The target is a bacterial DNA-binding protein of the MmcQ/YjbR family. Its site is mostly helical and mixes hydrophobic side chains with charged ones. The binder is a nanobody, numbered sequentially along its chain rather than by an antibody scheme.

Target sequence: MGYPWLDEYCTAKRGAVRDYKVEWDAVRYLLCDKMFAMRGTEKTGRAIITLKLLPEEGEFLRRQYADIIPGYYMNKQHWNSVYLDGAVPEDVLRGMVDKSYELLLASLTKQQRAQVTGE

Starting nanobody: QVQLVESGGGSVQAGGSLRLSCAASGSVTDIYIIGWYRQAPGKQRELVAAIDSFGPISYADFVKGRFTISRDNAKNTVYLQMNSLKPEDTAVYYCKAIVMDRARGTSSNDYWGQGTQVTVSS

A model of the two together, with the target as the first chain:
């Protein structure tokens, strides 16, 4: 059961586009063709969501929650995977999604950011 | 640019308490993690406690419930309440902030305070 709100929460982010990446059997959540979240499975078959954080923030959270691990299929410096059958509190996972989206938004060009925010 | 100013250090006897403060100014909305490190003479700087901007807190194992980190967002100030102090807690305590690099968007810069001395005598 996990986090039934998760797909809608990611898709509701302003400018978000949801697609399916066949090669990984994964749903991606994109902003301006860049990924801020990916929902799929790791090699033992457990469902995960993979989210972008500043490296130090990812390390910080992984120390506190055993169900947050270094990112699967992605650069492990910025990406972190959360087990969707695990015990990470909902407010922490919401915050991680928010942080991943905000980090991606901050990495956009000024023009791209203005298009997304309506500025 | 973030500036960090520590205060509250000093000398106490073993078993005593101190409260450290770290006032942040500048681009404070870009702070992702803020917390306390310490460095004893001849040792490497080590994490004591840190708090993420959206709430999660981390403590080093040696803290064992003796220290509490908290924040006052209205004052942009982070506190470290240190109780049951031991001589081995003697160190310079530094405030550190991890701040988003807006120009790069996916990297961060570390900002450090000047440090405040804590001395615990037996």
């Amino acid at each position: 059961m996990g986090y039934p709100w998760l797909d809608e929460y990611c898709t509701a982010k302003r400018g978000a586009v949801r697609d399916y990446k066949v090669e990984w059997d994964a749903v991606r959540y994109l902003l301006c063709d860049k990924m801020f979240a990916m929902r799929g499975t790791e090699k033992t078959g457990r469902a995960i969501i993979t989210l972008k954080l500043l490296p130090e923030e990812g390390e910080f959270l992984r120390r506190q929650y055993a169900d947050i691990i270094p990112g699967y299929y992605m650069n492990k410096q910025h990406w972190n995977s959360v087990y969707l059958d695990g015990a990470v509190p909902e407010d922490v996972l919401r915050g991680m999604v928010d942080k991943s989206y905000e980090l991606l938004l901050a990495s956009l060009t000024k023009q791209q950011r203005a298009q997304v925010t309506g500025e | 640019q973030v500036q960090l100013v520590e205060s509250g250090g000093g000398s106490v006897q073993a078993g005593g308490s101190l409260r450290l403060s770290c006032a942040a100014s500048g681009s404070v909305t870009d702070i992702y993690i803020i917390g306390w490190y310490r460095q004893a003479p001849g040792k490497q700087r080590e994490l004591v406690a840190a708090i993420d901007s959206f709430g999660p807190i981390s403590y080093a194992d040696f803290v064992k419930g003796r220290f509490t980190i908290s924040r006052d967002n209205a004052k942009n100030t982070v506190y470290l309440q240190m109780n049951s102090l031991k001589p081995e807690d003697t160190a310079v305590y530094y405030c550190k902030a991890i701040v988003m690099d807006r120009a790069r968007g996916t990297s961060s810069n570390d900002y450090w305070g000047q440090g405040t001395q804590v001395t615990v005598s037996s």

At the start, the nanobody's CDR1 loop lies against target Glu57 and its neighbours, CDR2 covers the surface around Phe60, Leu61 and Lys99, and CDR3 reaches Leu54, Glu56 and Ala106. All structures and binding changes here come from computation, not from laboratory measurement.

## Design 1: I57V

What happens when I57V shortens a CDR2 side chain by one carbon?

The edit is predicted to be deleterious, so the starting design stays. Binder Ile57 only grazes target Phe60 and Gln64, yet with valine the nanobody cannot be placed reliably. Such faint contacts do not explain the loss.

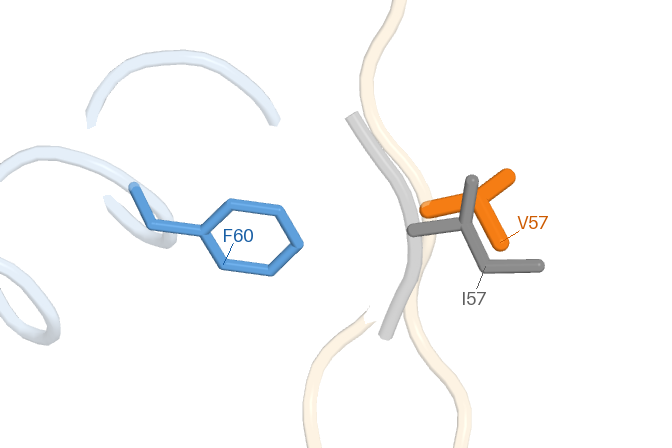
I57V beside target Phe60, with the old side chain in gray, the new one in orange and the target in blue. These views use one predicted model apiece and draw its polar contacts as dashes; some don't hold up in repeat predictions, and the text doesn't count them.

## Design 2: D110H

How does D110H, histidine for aspartate in CDR3, fare?

The modelled interface improves, and the edit is kept. Binder Asp110 holds a negative charge near the likewise negative target Glu56, whereas His110 rests against that glutamate and hydrogen-bonds to it. Trading repulsion for a hydrogen bond probably outweighs the contact lost between binder Ser108 and target Leu54.

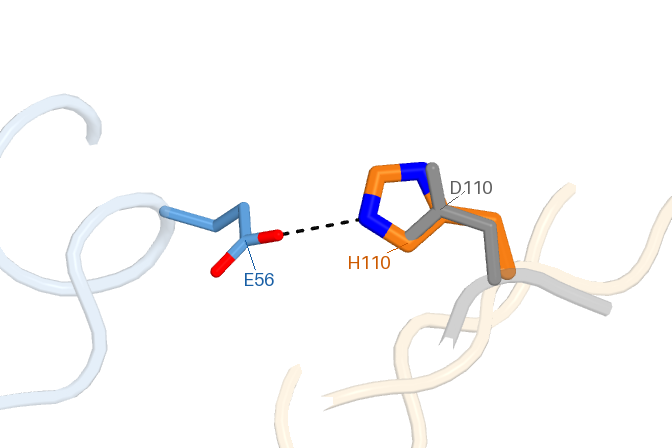
D110H with target Glu56.

## Design 3: S58P

What does S58P do in CDR2?

It is predicted to diminish binding sharply and is dropped. Binder Ser58 lies against target Phe60, while the proline variant has no dependable bound arrangement. Proline restricts the backbone and removes its amide hydrogen, which may distort this stretch.

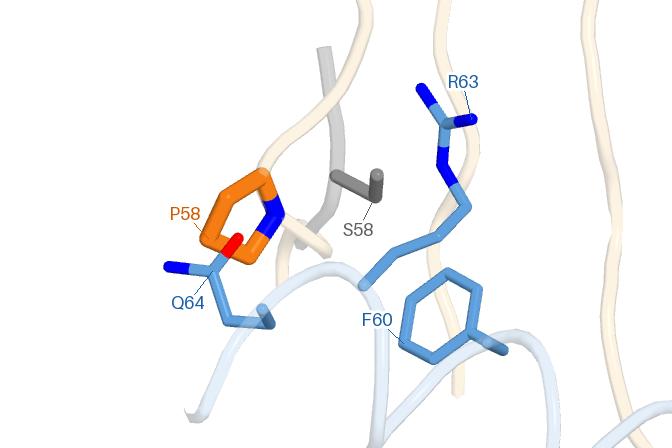
S58P laid onto the earlier design's pose, with target Phe60, Arg63 and Gln64.

## Design 4: F54Q and P56M

What follows when CDR2 takes F54Q and P56M together?

The modelled interface deteriorates greatly, and neither edit is kept. Binder Phe54 covers target Leu61, Val92, Gly95 and Lys99, and binder Pro56 meets target Phe60 and Leu61. The variant's placement is uncertain. Polar glutamine may suit this largely hydrophobic patch poorly, or methionine may loosen the loop, but the effects cannot be separated.

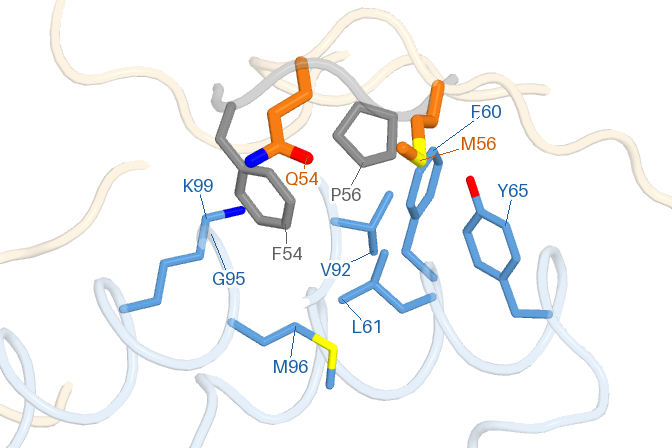
F54Q and P56M among target residues including Phe60, Leu61, Val92, Gly95 and Lys99.

## Design 5: I33M

How does CDR1 respond to I33M, one hydrophobic residue for another?

The swap is predicted to be strongly deleterious and is discarded. Binder Ile33 sits against target Glu57 and Phe60, and methionine yields no trustworthy complex. The fit may depend on isoleucine's branched shape as well as its hydrophobicity.

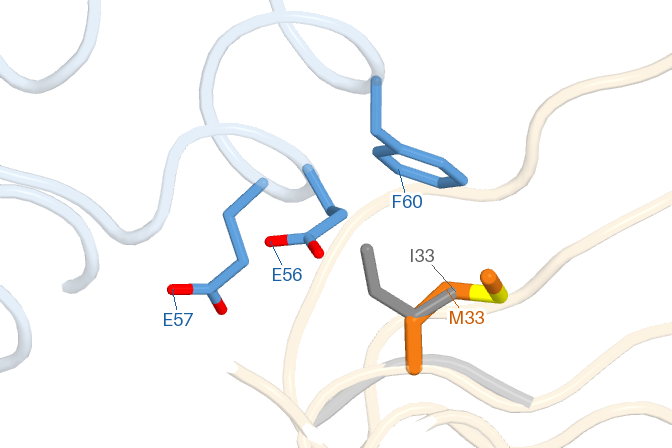
I33M superimposed on the earlier pose, with target Glu56, Glu57 and Phe60.

## Design 6: I33V and I57V

What if I33V and I57V trim isoleucines in both CDR1 and CDR2?

Predicted binding falls steeply, so the best design so far stands. No reliable pose remains to show what becomes of binder Ile33's contacts with target Glu57 and Phe60. I57V is already unfavourable alone in the starting design, so the loss cannot simply be assigned to I33V.

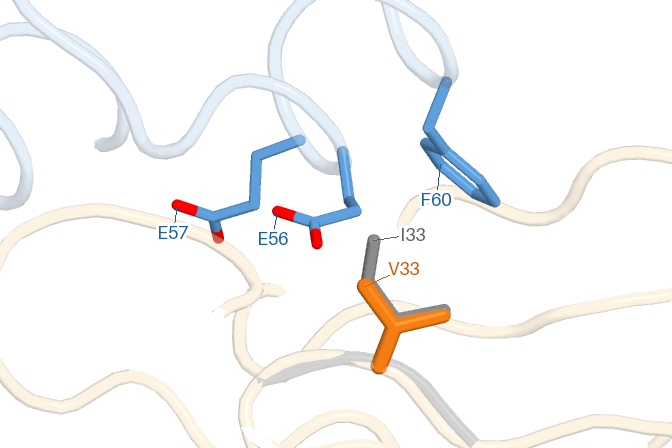
I33V laid onto the earlier pose, with target Glu56, Glu57 and Phe60.

## Design 7: I57Y

What comes of enlarging the same CDR2 residue with I57Y?

The modelled interface deteriorates severely, and isoleucine stays. Binder Ile57 merely brushes target Phe60 and Gln64, but tyrosine leaves the docking uncertain. Since smaller and larger replacements both lose, isoleucine may support the shape of CDR2 itself.

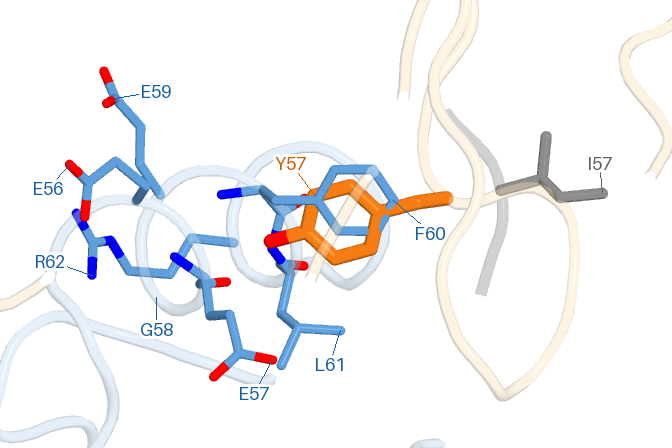
I57Y overlaid on the earlier pose, with target residues Glu56 through Arg62.

## Design 8: G105P

How does G105P, proline for glycine in CDR3, turn out?

It is predicted to boost binding and is carried forward. Binder Gly105 has no lasting target contact, whereas Pro105 meets target Ala106, and binder Tyr32 gains contact with target Leu103. Proline plausibly adds nonpolar surface while steadying the loop.

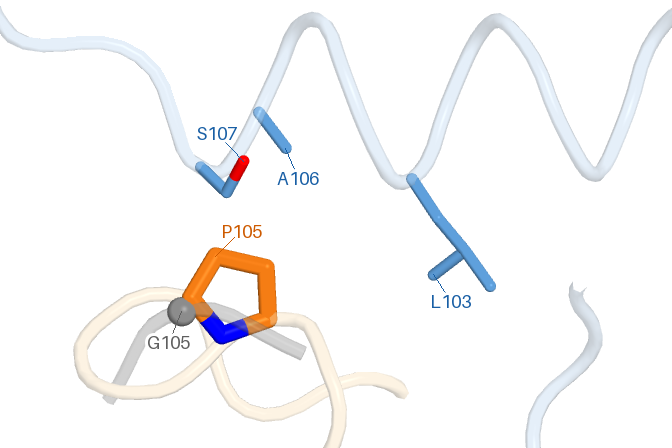
G105P with target Leu103, Ala106 and Ser107.

## Design 9: D52L and T106G

What results from pairing D52L in CDR2 with T106G in CDR3?

The pair is predicted to be highly beneficial, and both edits are kept. Binder Asp52 touches target Phe60 and forms a salt bridge with Lys99, but also lies against the negative Glu57. Leu52 instead nestles against target Phe60 and Leu61. Binder Gly106 gives up threonine's packing against target His78 but retains the backbone hydrogen bond to it.

Elsewhere, binder Phe54 gains target Met96 and binder Pro56 gains target Val92, while binder Ile33 loses target Phe60. Less repulsion and more hydrophobic contact could explain the gain, though neither edit is tested alone.

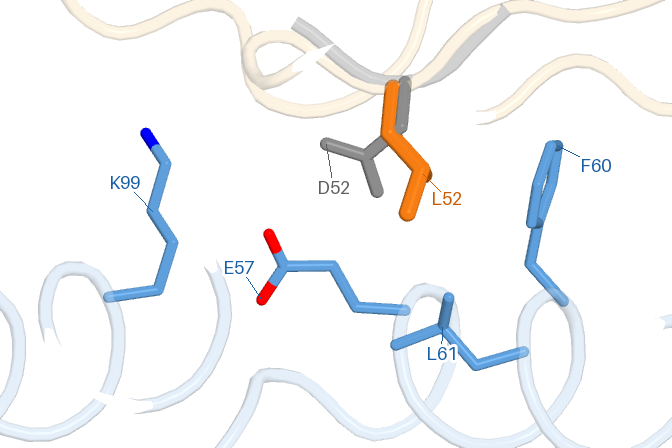
D52L with target Glu57, Phe60, Leu61 and Lys99.

## Design 10: S53R

What is the effect of S53R, which puts a long, positive side chain in CDR2?

Binding is predicted to diminish greatly, so serine stays. Binder Ser53 hydrogen-bonds to target Lys99. Arg53 instead forms a salt bridge with target Glu102, which binder Tyr32 now also engages. These gains do not explain the loss, although a bulky cation near target Lys99 may be costly.

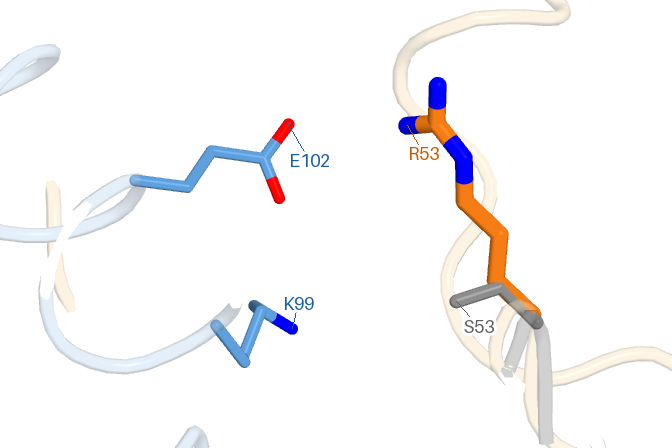
S53R with target Lys99 and Glu102.

## Design 11: Y32H

How does Y32H, an exchange of rings in CDR1, compare?

It is predicted to be neutral and is not adopted. Like tyrosine, binder His32 touches target Leu54, Glu57 and Lys99. Its added hydrogen bond to Glu57 brings no evident advantage.

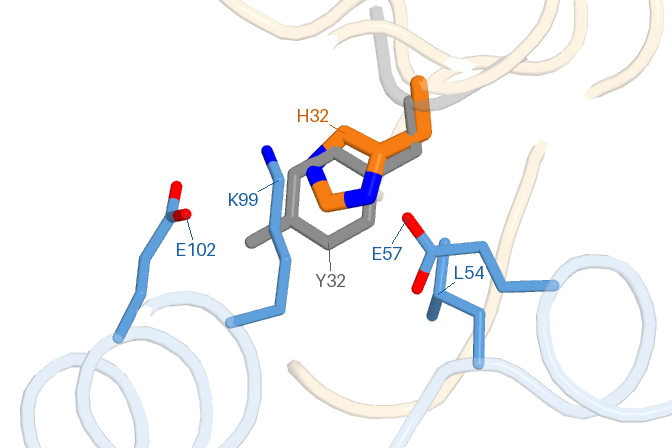
Y32H with target Leu54, Glu57, Lys99 and Glu102.

## Design 12: I98K

What happens when I98K brings a positive charge into CDR3?

The modelled interface deteriorates markedly, and the edit is dropped. Binder Lys98 keeps isoleucine's contact with target Glu56 and adds a salt bridge, while binder Tyr32 gains a hydrogen bond to the same glutamate. However, binder Tyr32 and Ser53 lose target Lys99, and binder Ile33 loses target Glu57. Accommodating lysine seems to disturb the surrounding fit.

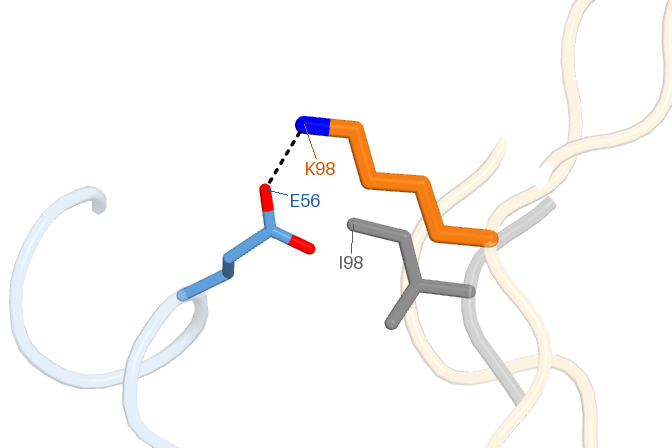
I98K with target Glu56.

## Design 13: P105L

How does P105L, leucine for the CDR3 proline, fare?

It is predicted to be very deleterious, so proline remains. Either residue contacts target Ala106 and Ser107. With leucine, though, binder Met100 loses target Leu103 and Ala106, and binder Phe54 loses target Val92. This suggests that proline's backbone constraint helps position other residues.

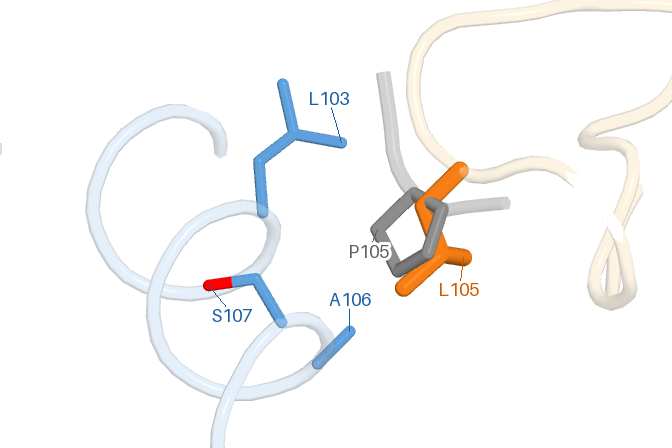
P105L with target Leu103, Ala106 and Ser107.

## Design 14: T29S

What does removing a CDR1 methyl group through T29S do?

Predicted binding is essentially unchanged, and the best design so far stands. Neither threonine nor serine makes persistent target contact here, which probably accounts for the tolerance.

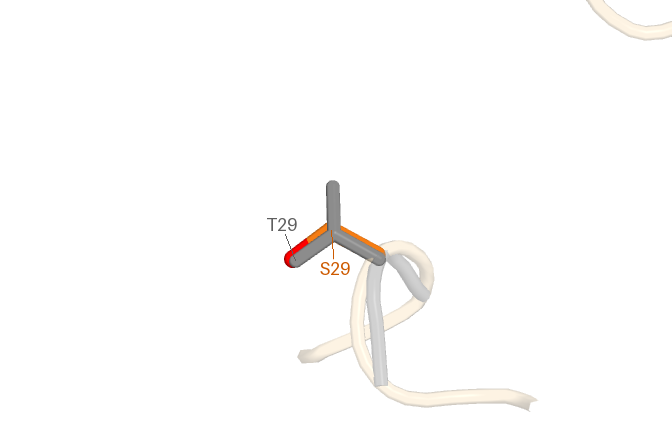
T29S, with no target residue near enough to draw.

## Design 15: M100I

What follows from M100I, which places a branched side chain in CDR3?

The edit is predicted to diminish binding substantially and is set aside. Binder Met100 spans target Leu103 and Ala106, while Ile100 reaches only Leu103. Methionine's length and flexibility may fit this nonpolar helical surface better.

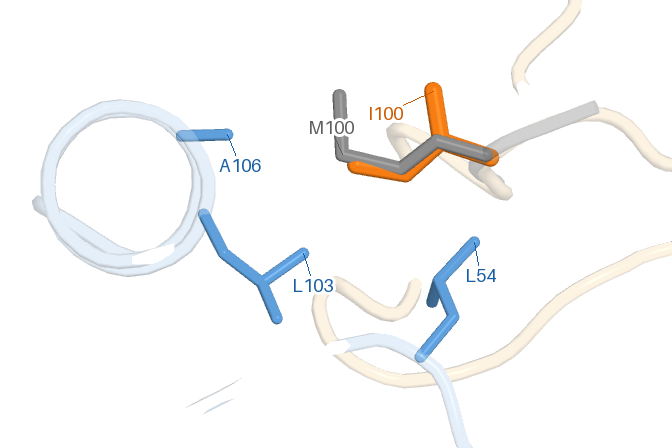
M100I with target Leu54, Leu103 and Ala106.

## Design 16: Y32A

What happens when Y32A reduces the CDR1 tyrosine to alanine?

The modelled interface improves, and alanine is kept. Binder Tyr32 touches target Leu54, Glu57 and Lys99, while Ala32 retains only Glu57. Binder Ser53 loses its hydrogen bond to target Lys99 and binder Met100 loses target Ala106, but binder Ile33 regains target Phe60. Removing the ring may let CDR1 settle better, though the contacts alone do not explain the gain.

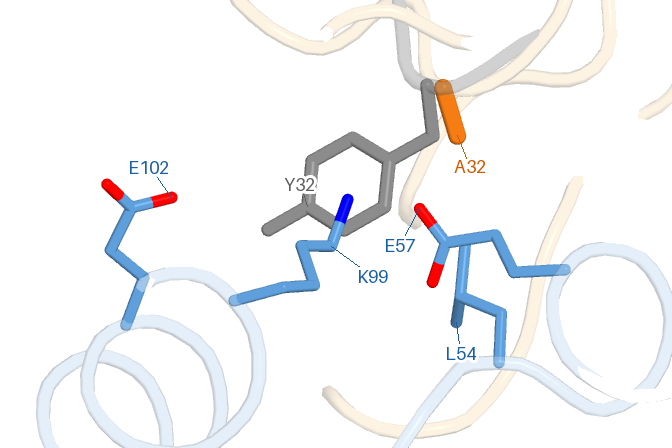
Y32A with target Leu54, Glu57, Lys99 and Glu102.

## Design 17: I98V

How does CDR3 respond to the shorter side chain of I98V?

The modelled interface holds about steady, and isoleucine stays. Binder Val98 preserves the contact with target Glu56, suggesting that either branched, uncharged residue fits.

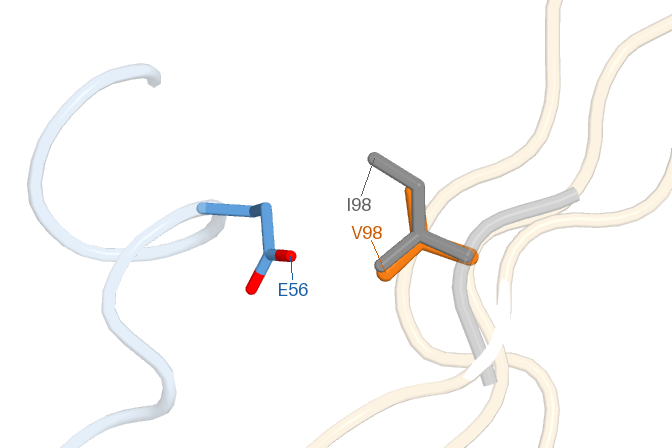
I98V with target Glu56.

## Design 18: S58T

What does an extra methyl group from S58T do in CDR2?

This edit is predicted to be neutral and is not carried forward. Both serine and threonine touch target Phe60 and hydrogen-bond to target Gln64, so a small hydroxyl-bearing residue appears sufficient.

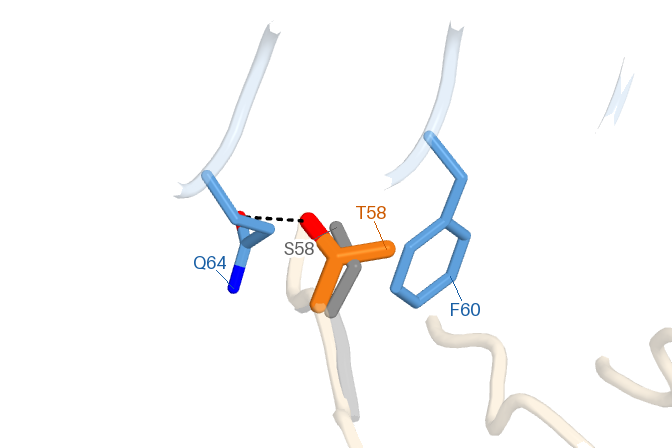
S58T with target Phe60 and Gln64.

## The best design overall

Design 16 ranks highest in the series. It carries Y32A, D52L, G105P, T106G and D110H, and its confidently modelled interface is predicted to be far better than the starting one.

Final nanobody: QVQLVESGGGSVQAGGSLRLSCAASGSVTDIAIIGWYRQAPGKQRELVAAILSFGPISYADFVKGRFTISRDNAKNTVYLQMNSLKPEDTAVYYCKAIVMDRARPGSSNHYWGQGTQVTVSS

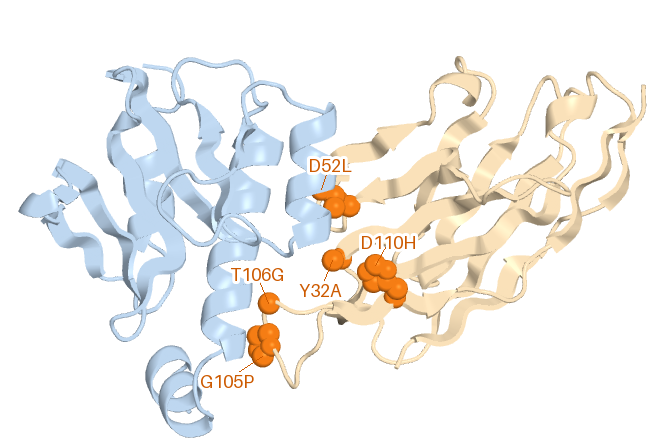
The whole final complex, with the target pale blue, the binder pale orange and side chains that differ from the start as orange spheres.

## What this target wants

The predictions favor a hydrophobic CDR2 face, with binder Leu52, Phe54 and Pro56 covering target Phe60, Leu61, Val92, Gly95 and Met96, although those binder positions are edited only in pairs. Alongside, they favor isoleucine at binder positions 33 and 57, a small alanine at 32, and serine or threonine at 58 to hydrogen-bond with target Gln64.

In CDR3, they favor meeting target Glu56 with a hydrogen-bonding His110 and with isoleucine or valine at 98. Binder Met100 supplies flexible reach to target Leu54 and Leu103, binder Pro105 sets a rigid ring against target Ala106 and Ser107, and the backbone of binder Gly106 bonds to target His78.

The predictions disfavor acidic side chains beside target Glu56 and, less certainly, Glu57. On the binder, they also weigh against proline at 58, reshaping the side chains at 33, 57, 100 or 105, and long positive residues at 53 or 98, even when these form a salt bridge.